# Editing a minibinder against a FeoA-like protein

The starting design was an 84-residue minibinder that sat with its strands and a helix against its target, a ferrous iron transporter FeoA-like domain-containing protein from Alphaproteobacteria.

Target sequence: MIALLDKAPLGVAVRIARINWNAMSDDEGRRLREFGLMEGCEIMPLHRGSIFSRDPLALTIGRMKVIIRSNQAAAIEIEAITA

Starting design: SDYYQDFIVTDANGNKQTVQGLVTKDSPELDIDVNGETYTVYLLNKESVKEMFKEFETEDGEPKIVFEDENGDPVFSITLADDQ

Predicted complex (target, then binder):
């Protein structure tokens, strides 16, 4: 089952399995890489926007807490972190 | 150009705090302090924070971002302090 970041549960650390860079503009892709978003990276969704918009998503990347848009999150496939 | 923008952060109890952030043209980075936790806001592809908040307008035209927990309960919300 492929899970996308925009629907990920809050408060649960996940690993980025794949990023669909072609679903983003070049500027969006560059900016996300600057935040350190890459395949294999561990992130944790914290909060998301109201159920009406479900936008934006707040998440932790390393020591940063960043807020991204739901369309960017939908381009990111995630997987469970298992021991 | 760079400018300071005041934000109103409303917690789950309705308490409001005014938080000042520095908005830059090249990277609309805003440091918002919520109960001792700093959030850095990286909102891509927008020229101004005001234009960004318009995308989150309620049906009544109130530009407000509401963050919810896993149960759908509000944790905090952010509005712009200046509507002009």
């Amino acid at each position: 089952m492929i899970a996308l970041l925009d629907k990920a549960p809050l408060g649960v650390a996940v690993r980025i399995a794949r990023i669909n860079w072609n679903a983003m503009s070049d500027d969006e892709g560059r900016r996300l890489r600057e935040f350190g978003l890459m395949e294999g990276c561990e992130i944790m969704p914290l909060h998301r926007g109201s159920i009406f918009s479900r936008d934006p998503l707040a998440l932790t990347i390393g020591r940063m807490k960043v807020i991204i848009r739901s369309n960017q999150a939908a381009a990111i496939e995630i997987e469970a972190i298992t021991a | 150009s760079d400018y300071y923008q005041d934000f109103i952060v409303t917690d789950a109890n309705g308490n409001k705090q005014t938080v000042q952030g520095l908005v830059t043209k090249d990277s609309p980075e805003l440091d918002i302090d919520v109960n001792g936790e700093t959030y850095t806001v990286y909102l891509l592809n927008k020229e101004s924070v005001k234009e960004m908040f318009k995308e989150f307008e309620t049906e009544d035209g109130e530009p407000k971002i509401v963050f919810e927990d896993e149960n759908g309960d509000p944790v905090f919300s952010i509005t712009l302090a200046d509507d002009q």

The binder's strands 4 and 5 formed backbone hydrogen bonds with target Lys65 and Arg48, respectively. Its side chains covered target His47, Pro56 and Ile67, while its helix reached target Arg69. All structures were computed, and whether an edit helped or hurt binding was likewise calculated, not measured.

Each variant was compared with the reference, the best design up to that point.

## E37N/F56L/D69A

E37N/F56L/D69A was predicted to weaken binding. Binder Glu37 had formed a salt bridge with target Lys65, and binder Phe56 had rested against target Asp55, Pro56 and Arg69, whereas binder Asp69 was peripheral. The variant could not be placed reliably, so lost charge and aromatic surface were only possible causes.

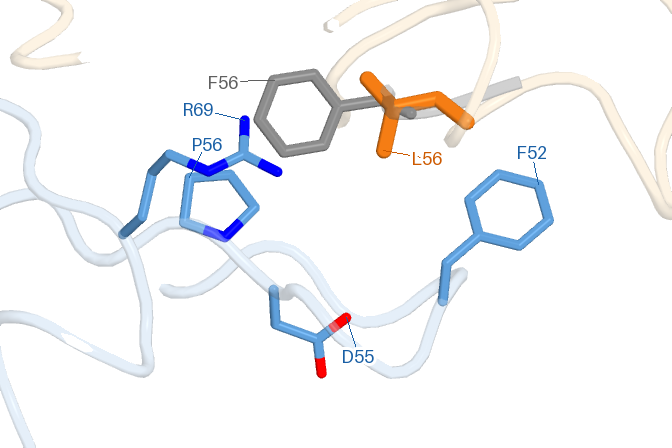
F56L beside target Phe52, Asp55, Pro56 and Arg69, with the old side chain gray, the new one orange and target residues blue. Dashes in these pictures mark polar contacts in a single prediction; the description keeps to bonds found in a majority of the models.

## E68P/E70D

Predicted binding was reduced by E68P/E70D, and the pose was uncertain. Binder Glu68 had paired its backbone with target Arg48, while binder Glu70 only grazed target Leu10. Proline lacks an amide hydrogen and may have disrupted that pairing.

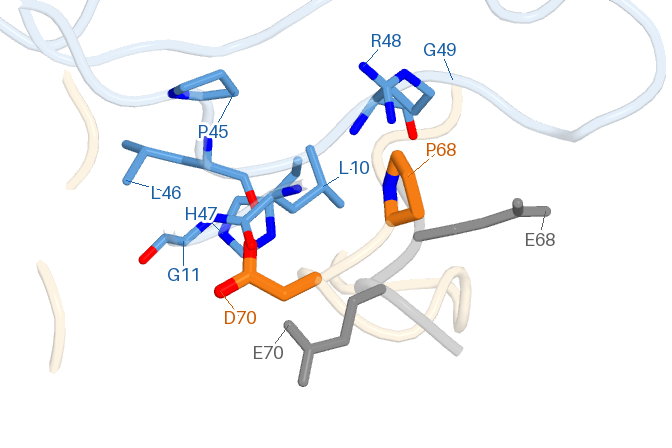
E68P/E70D laid onto the earlier pose, near target Leu10, His47 and Arg48.

## V41M/L44A/E55D

V41M/L44A/E55D was predicted to be beneficial and became the reference. Binder Met41 still met target Ile67, and binder Asp55 kept the salt bridge to target Arg69. In a binder loop, Ala44 gave up most of leucine's contact with target Glu28, Arg31 and Leu32. These contacts did not explain the gain.

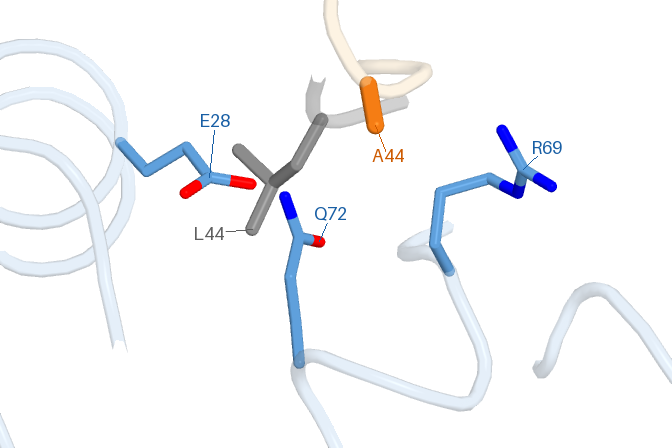
L44A near target Glu28, Arg69 and Gln72, with the old binder laid onto the new pose.

## M52F

M52F was predicted to strengthen binding and was kept. From the binder's helix, methionine had scarcely reached target Arg69; phenylalanine lay against it, plausibly because a flat ring suits arginine's planar end. Elsewhere, binder Pro28 met target Arg31, and binder Asn45 hydrogen-bonded to target Glu28.

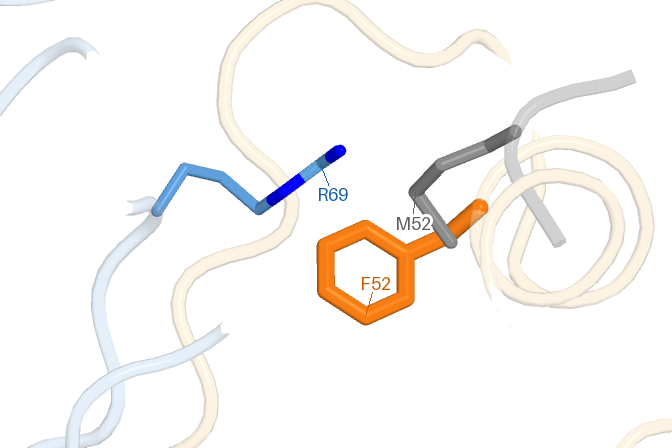
M52F beside target Arg69.

## F67N

F67N was predicted to be strongly deleterious. On binder strand 5, Phe67 had nestled among target His47, Arg48, Pro56, Ala58 and Ile67. No dependable pose emerged, but small, polar asparagine probably could not cover that largely nonpolar patch.

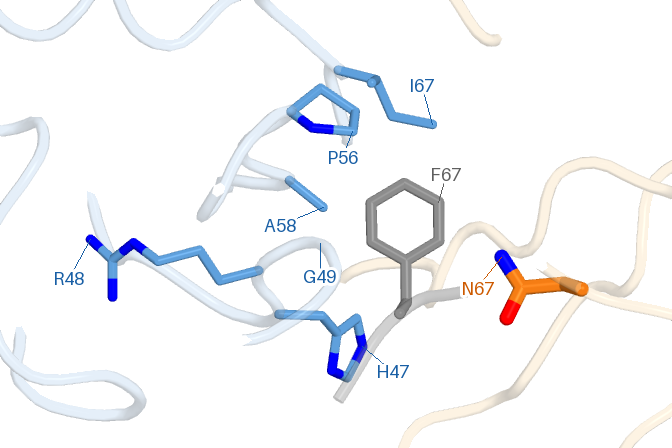
F67N laid onto the earlier pose, among target His47, Pro56, Ala58 and Ile67.

## N45P/F52M

With N45P/F52M, predicted binding was reduced. Binder Pro45 lost the hydrogen bond to target Glu28, binder Met52 hardly reached target Arg69, and binder Asp26 approached the like-charged target Asp27. This fitted the earlier benefit of phenylalanine, although the proline may also have contributed.

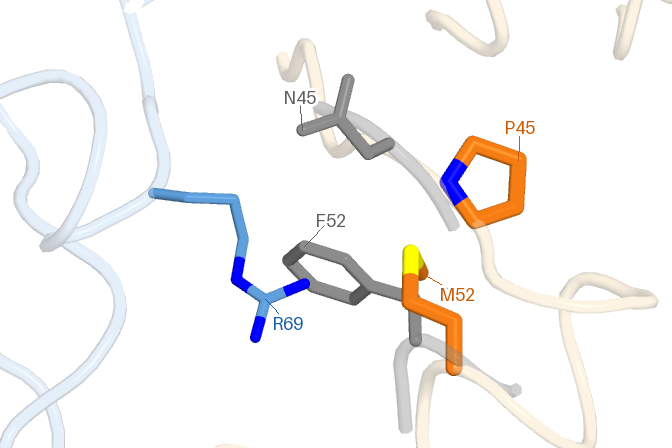
N45P/F52M near target Arg69, with the old binder laid onto the new pose.

## M41V/N45K

M41V/N45K improved predicted binding, giving a new reference. The binder's restored Val41 still touched target Ile67. Binder Lys45 lay against target Glu28 without asparagine's hydrogen bond. Opposite charges may have helped, but no salt bridge appeared, and neither edit was tested alone.

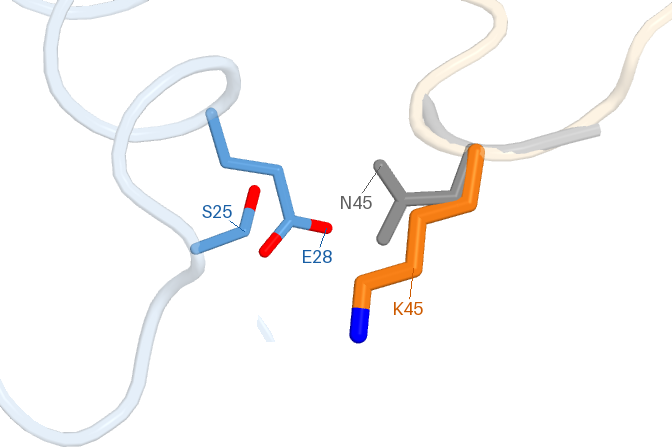
N45K near target Ser25 and Glu28.

## F67W/E68D

F67W/E68D was predicted to weaken binding greatly. Binder Trp67 touched the same residues as phenylalanine, though its larger ring may have fitted less well. Binder Asp68 kept the backbone pairing with target Arg48 but lost contact with target Ser50 and a hydrogen bond to the target's Ile51 backbone, perhaps for lack of reach.

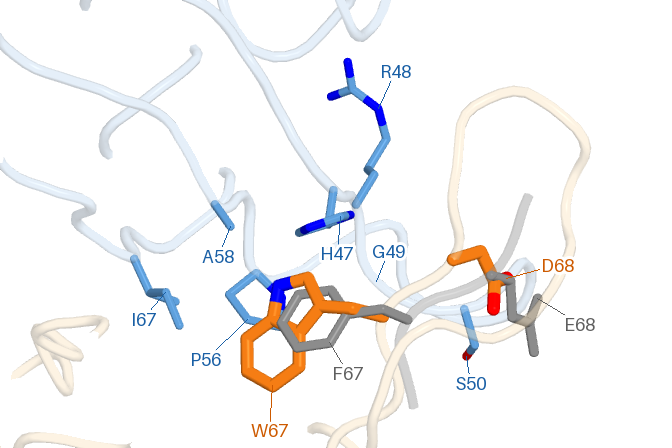
F67W/E68D beside target His47, Arg48, Ser50 and Pro56.

## E37R/F67L/F76Y

Predicted binding was sharply reduced by E37R/F67L/F76Y, with no trustworthy pose. Arginine put a positive charge where the binder had paired with target Lys65, leucine removed the ring beside target Pro56, and tyrosine added a hydroxyl near target His47. Any of these could have mattered.

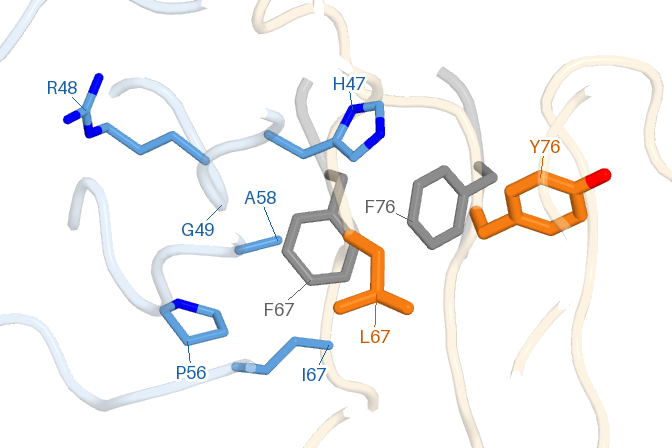
F67L/F76Y laid onto the earlier pose, near target His47, Pro56 and Ile67.

## Y42H/F76Y

Y42H/F76Y was predicted to be highly deleterious. On binder strand 4, Tyr42 had spanned target Glu28, Arg31, Phe35 and Gln72; the smaller histidine lay against target Phe35 and Met64. Binder Tyr76 still met target His47, but binder Tyr39 no longer did. Lost coverage at either site may have been responsible.

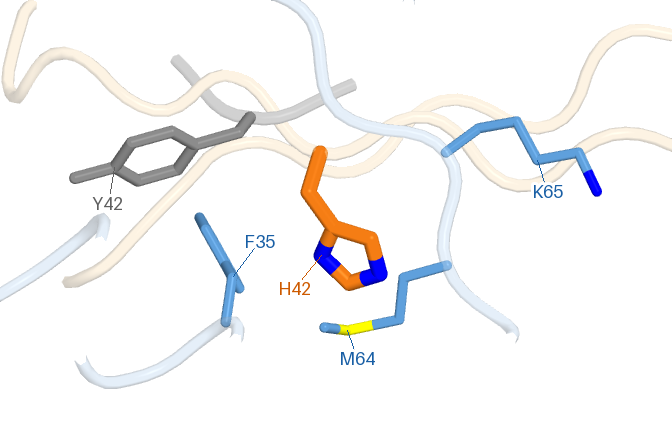
Y42H near target Phe35, Met64 and Lys65, with the old binder laid onto the new pose.

## E37Q/T38Y/T40F

The strand 4 edits E37Q/T38Y/T40F greatly reduced predicted binding. Binder Gln37 replaced the salt bridge to target Lys65 with a hydrogen bond, and the new rings found no additional partners. Binder Asp26 also neared target Asp27. The variant seemed to have traded favorable charge for unproductive bulk.

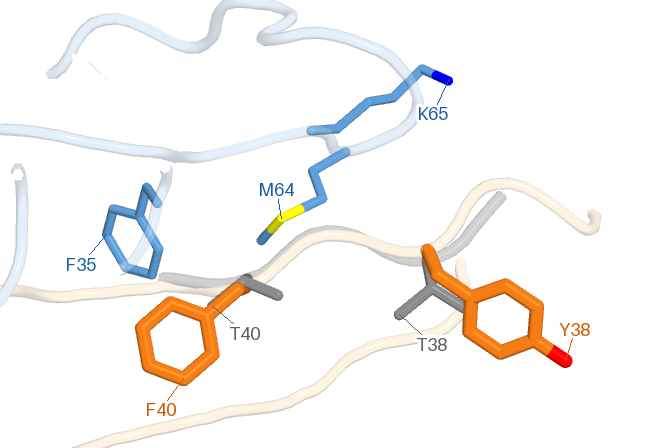
T38Y/T40F near target Phe35, Met64 and Lys65.

## K46G/F56L

K46G/F56L was predicted to weaken binding substantially. Binder Leu56 still touched target Asp55 and Pro56 but fell short of target Arg69, and binder Tyr42 lost its backbone bond to target Ile67. Both variants carrying F56L had fared worse, suggesting that the ring mattered, though glycine may also have loosened the binder's loop.

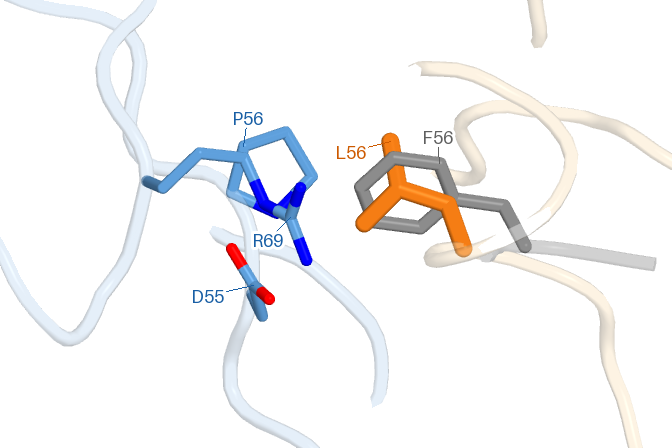
F56L beside target Asp55, Pro56 and Arg69.

## S27E/K45Y/F52E

For S27E/K45Y/F52E, predicted binding was much reduced, and the pose shifted. Binder Glu27 lost serine's contact with target Arg31, and binder Tyr45 met target Arg69 instead of Glu28. Binder Glu52 formed a salt bridge with target Arg69, which apparently could not offset the lost ring and the other changes.

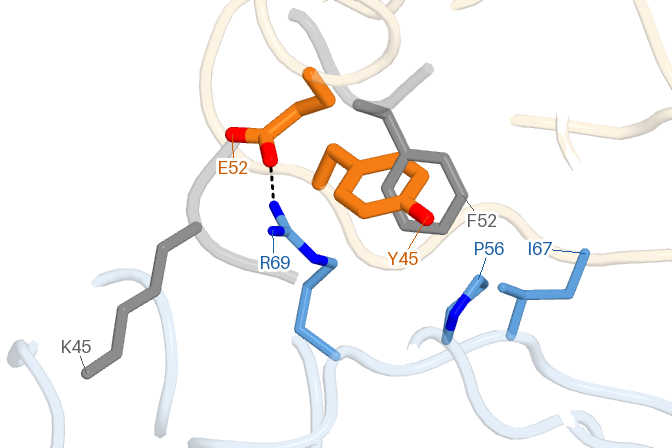
K45Y/F52E near target Pro56, Ile67 and Arg69, with the old binder laid onto the new pose.

## E29D/A81K

E29D/A81K was predicted to be beneficial and became the reference. On binder strand 3, Asp29 preserved the salt bridge to target Arg31, while binder Lys81, in a loop, made no lasting contact. A shorter acid might pair at less cost in flexibility, but the contacts left the gain unexplained.

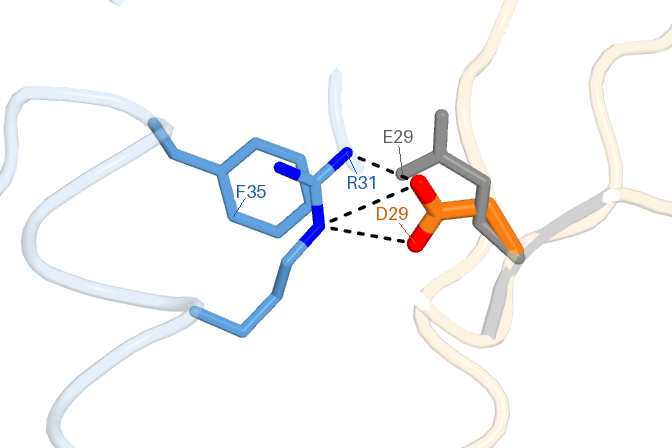
E29D beside target Arg31 and Phe35.

## Y39F/Y42A/F56M

Y39F/Y42A/F56M was predicted to be severely deleterious. Lacking a hydroxyl, binder Phe39 lost the hydrogen bond to target His47. Binder Ala42 still touched target Phe35 but no longer reached target Glu28, Arg31 or Gln72. Binder Met56 kept its partners, so the missing tyrosines seemed the likelier cause.

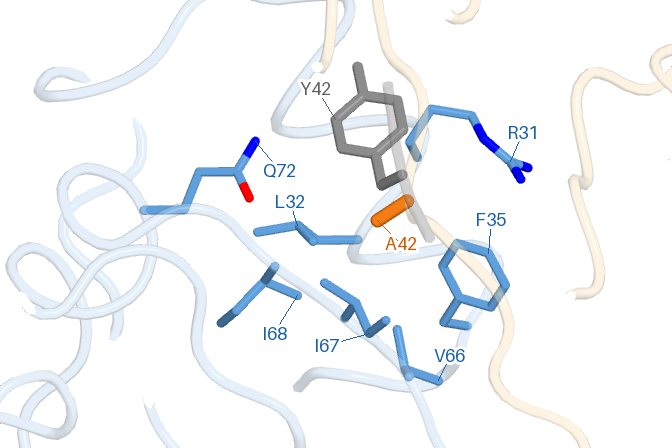
Y42A near target Arg31, Phe35, Ile67 and Gln72.

## I65Q/E68R

Predicted binding was markedly reduced by I65Q/E68R, both on strand 5. Binder Gln65 set a polar group against target Pro56. Binder Arg68 kept the backbone pairing with target Arg48 but hydrogen-bonded to the target backbone at Gly49 instead of Ile51. Either the added polarity or the reversed charge could have hurt.

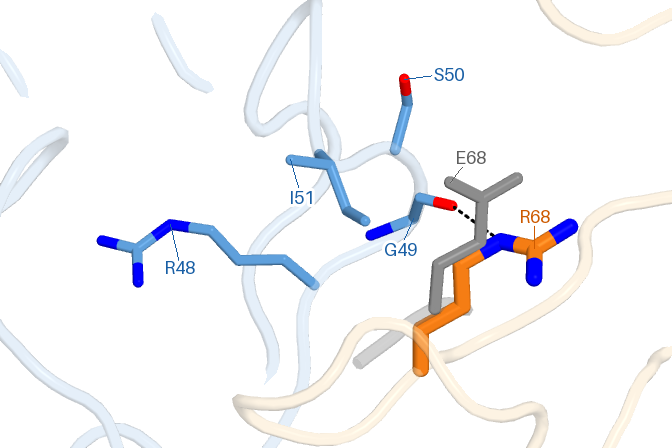
E68R beside target Arg48, Gly49, Ser50 and Ile51.

## I65Q

I65Q alone was predicted to weaken binding greatly, so the preceding loss could not be pinned on E68R. Glutamine only brushed target Pro56, and binder Tyr39 lost its hold on target His47. Proline's nonpolar ring probably favored the branched hydrocarbon of isoleucine.

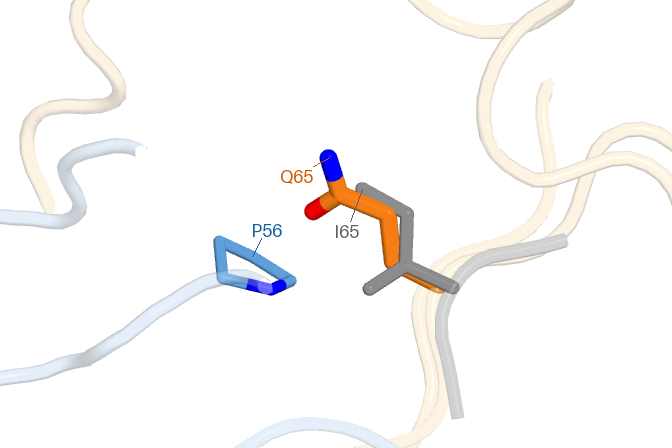
I65Q beside target Pro56.

## E29D/L44A/N45K/M52F/E55D/A81K

The best design overall carried these edits. Its predicted binding was greatly improved over the start, and its interface was modelled with confidence.

Final design: SDYYQDFIVTDANGNKQTVQGLVTKDSPDLDIDVNGETYTVYLAKKESVKEFFKDFETEDGEPKIVFEDENGDPVFSITLKDDQ

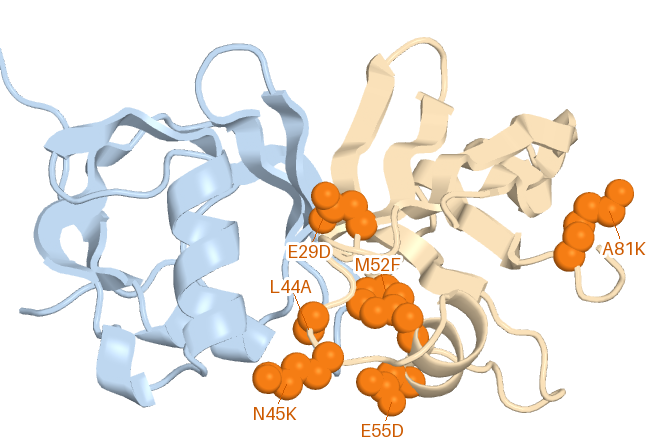
The final complex, with the target pale blue, the binder pale orange and side chains that differ from the start as orange spheres.

## What this target wanted

The predictions favored a binder whose backbone paired with target Lys65 and Ile67 through strand 4, and with target Arg48 and Ser50 through strand 5. They favored nonpolar cover from binder Val41, Ile65 and Phe67 over target Pro56 and Ile67, and the rings of binder Phe52 and Phe56 against target Arg69. Tyrosine appeared to suit binder position 39, bonding to target His47, and position 42, spreading over target Arg31 and Phe35. Around this core, binder acids at 29, 37 and 55 met target Arg31, Lys65 and Arg69, respectively.

Single edits supported binder Phe52, Ile65 and Phe67; the other preferences were inferred from contacts and combined edits. The predictions argued most clearly against polar residues at binder positions 65 and 67, and more tentatively against shrinking the rings at 42 and 56, removing the acid at 37, or replacing the glutamate at 68.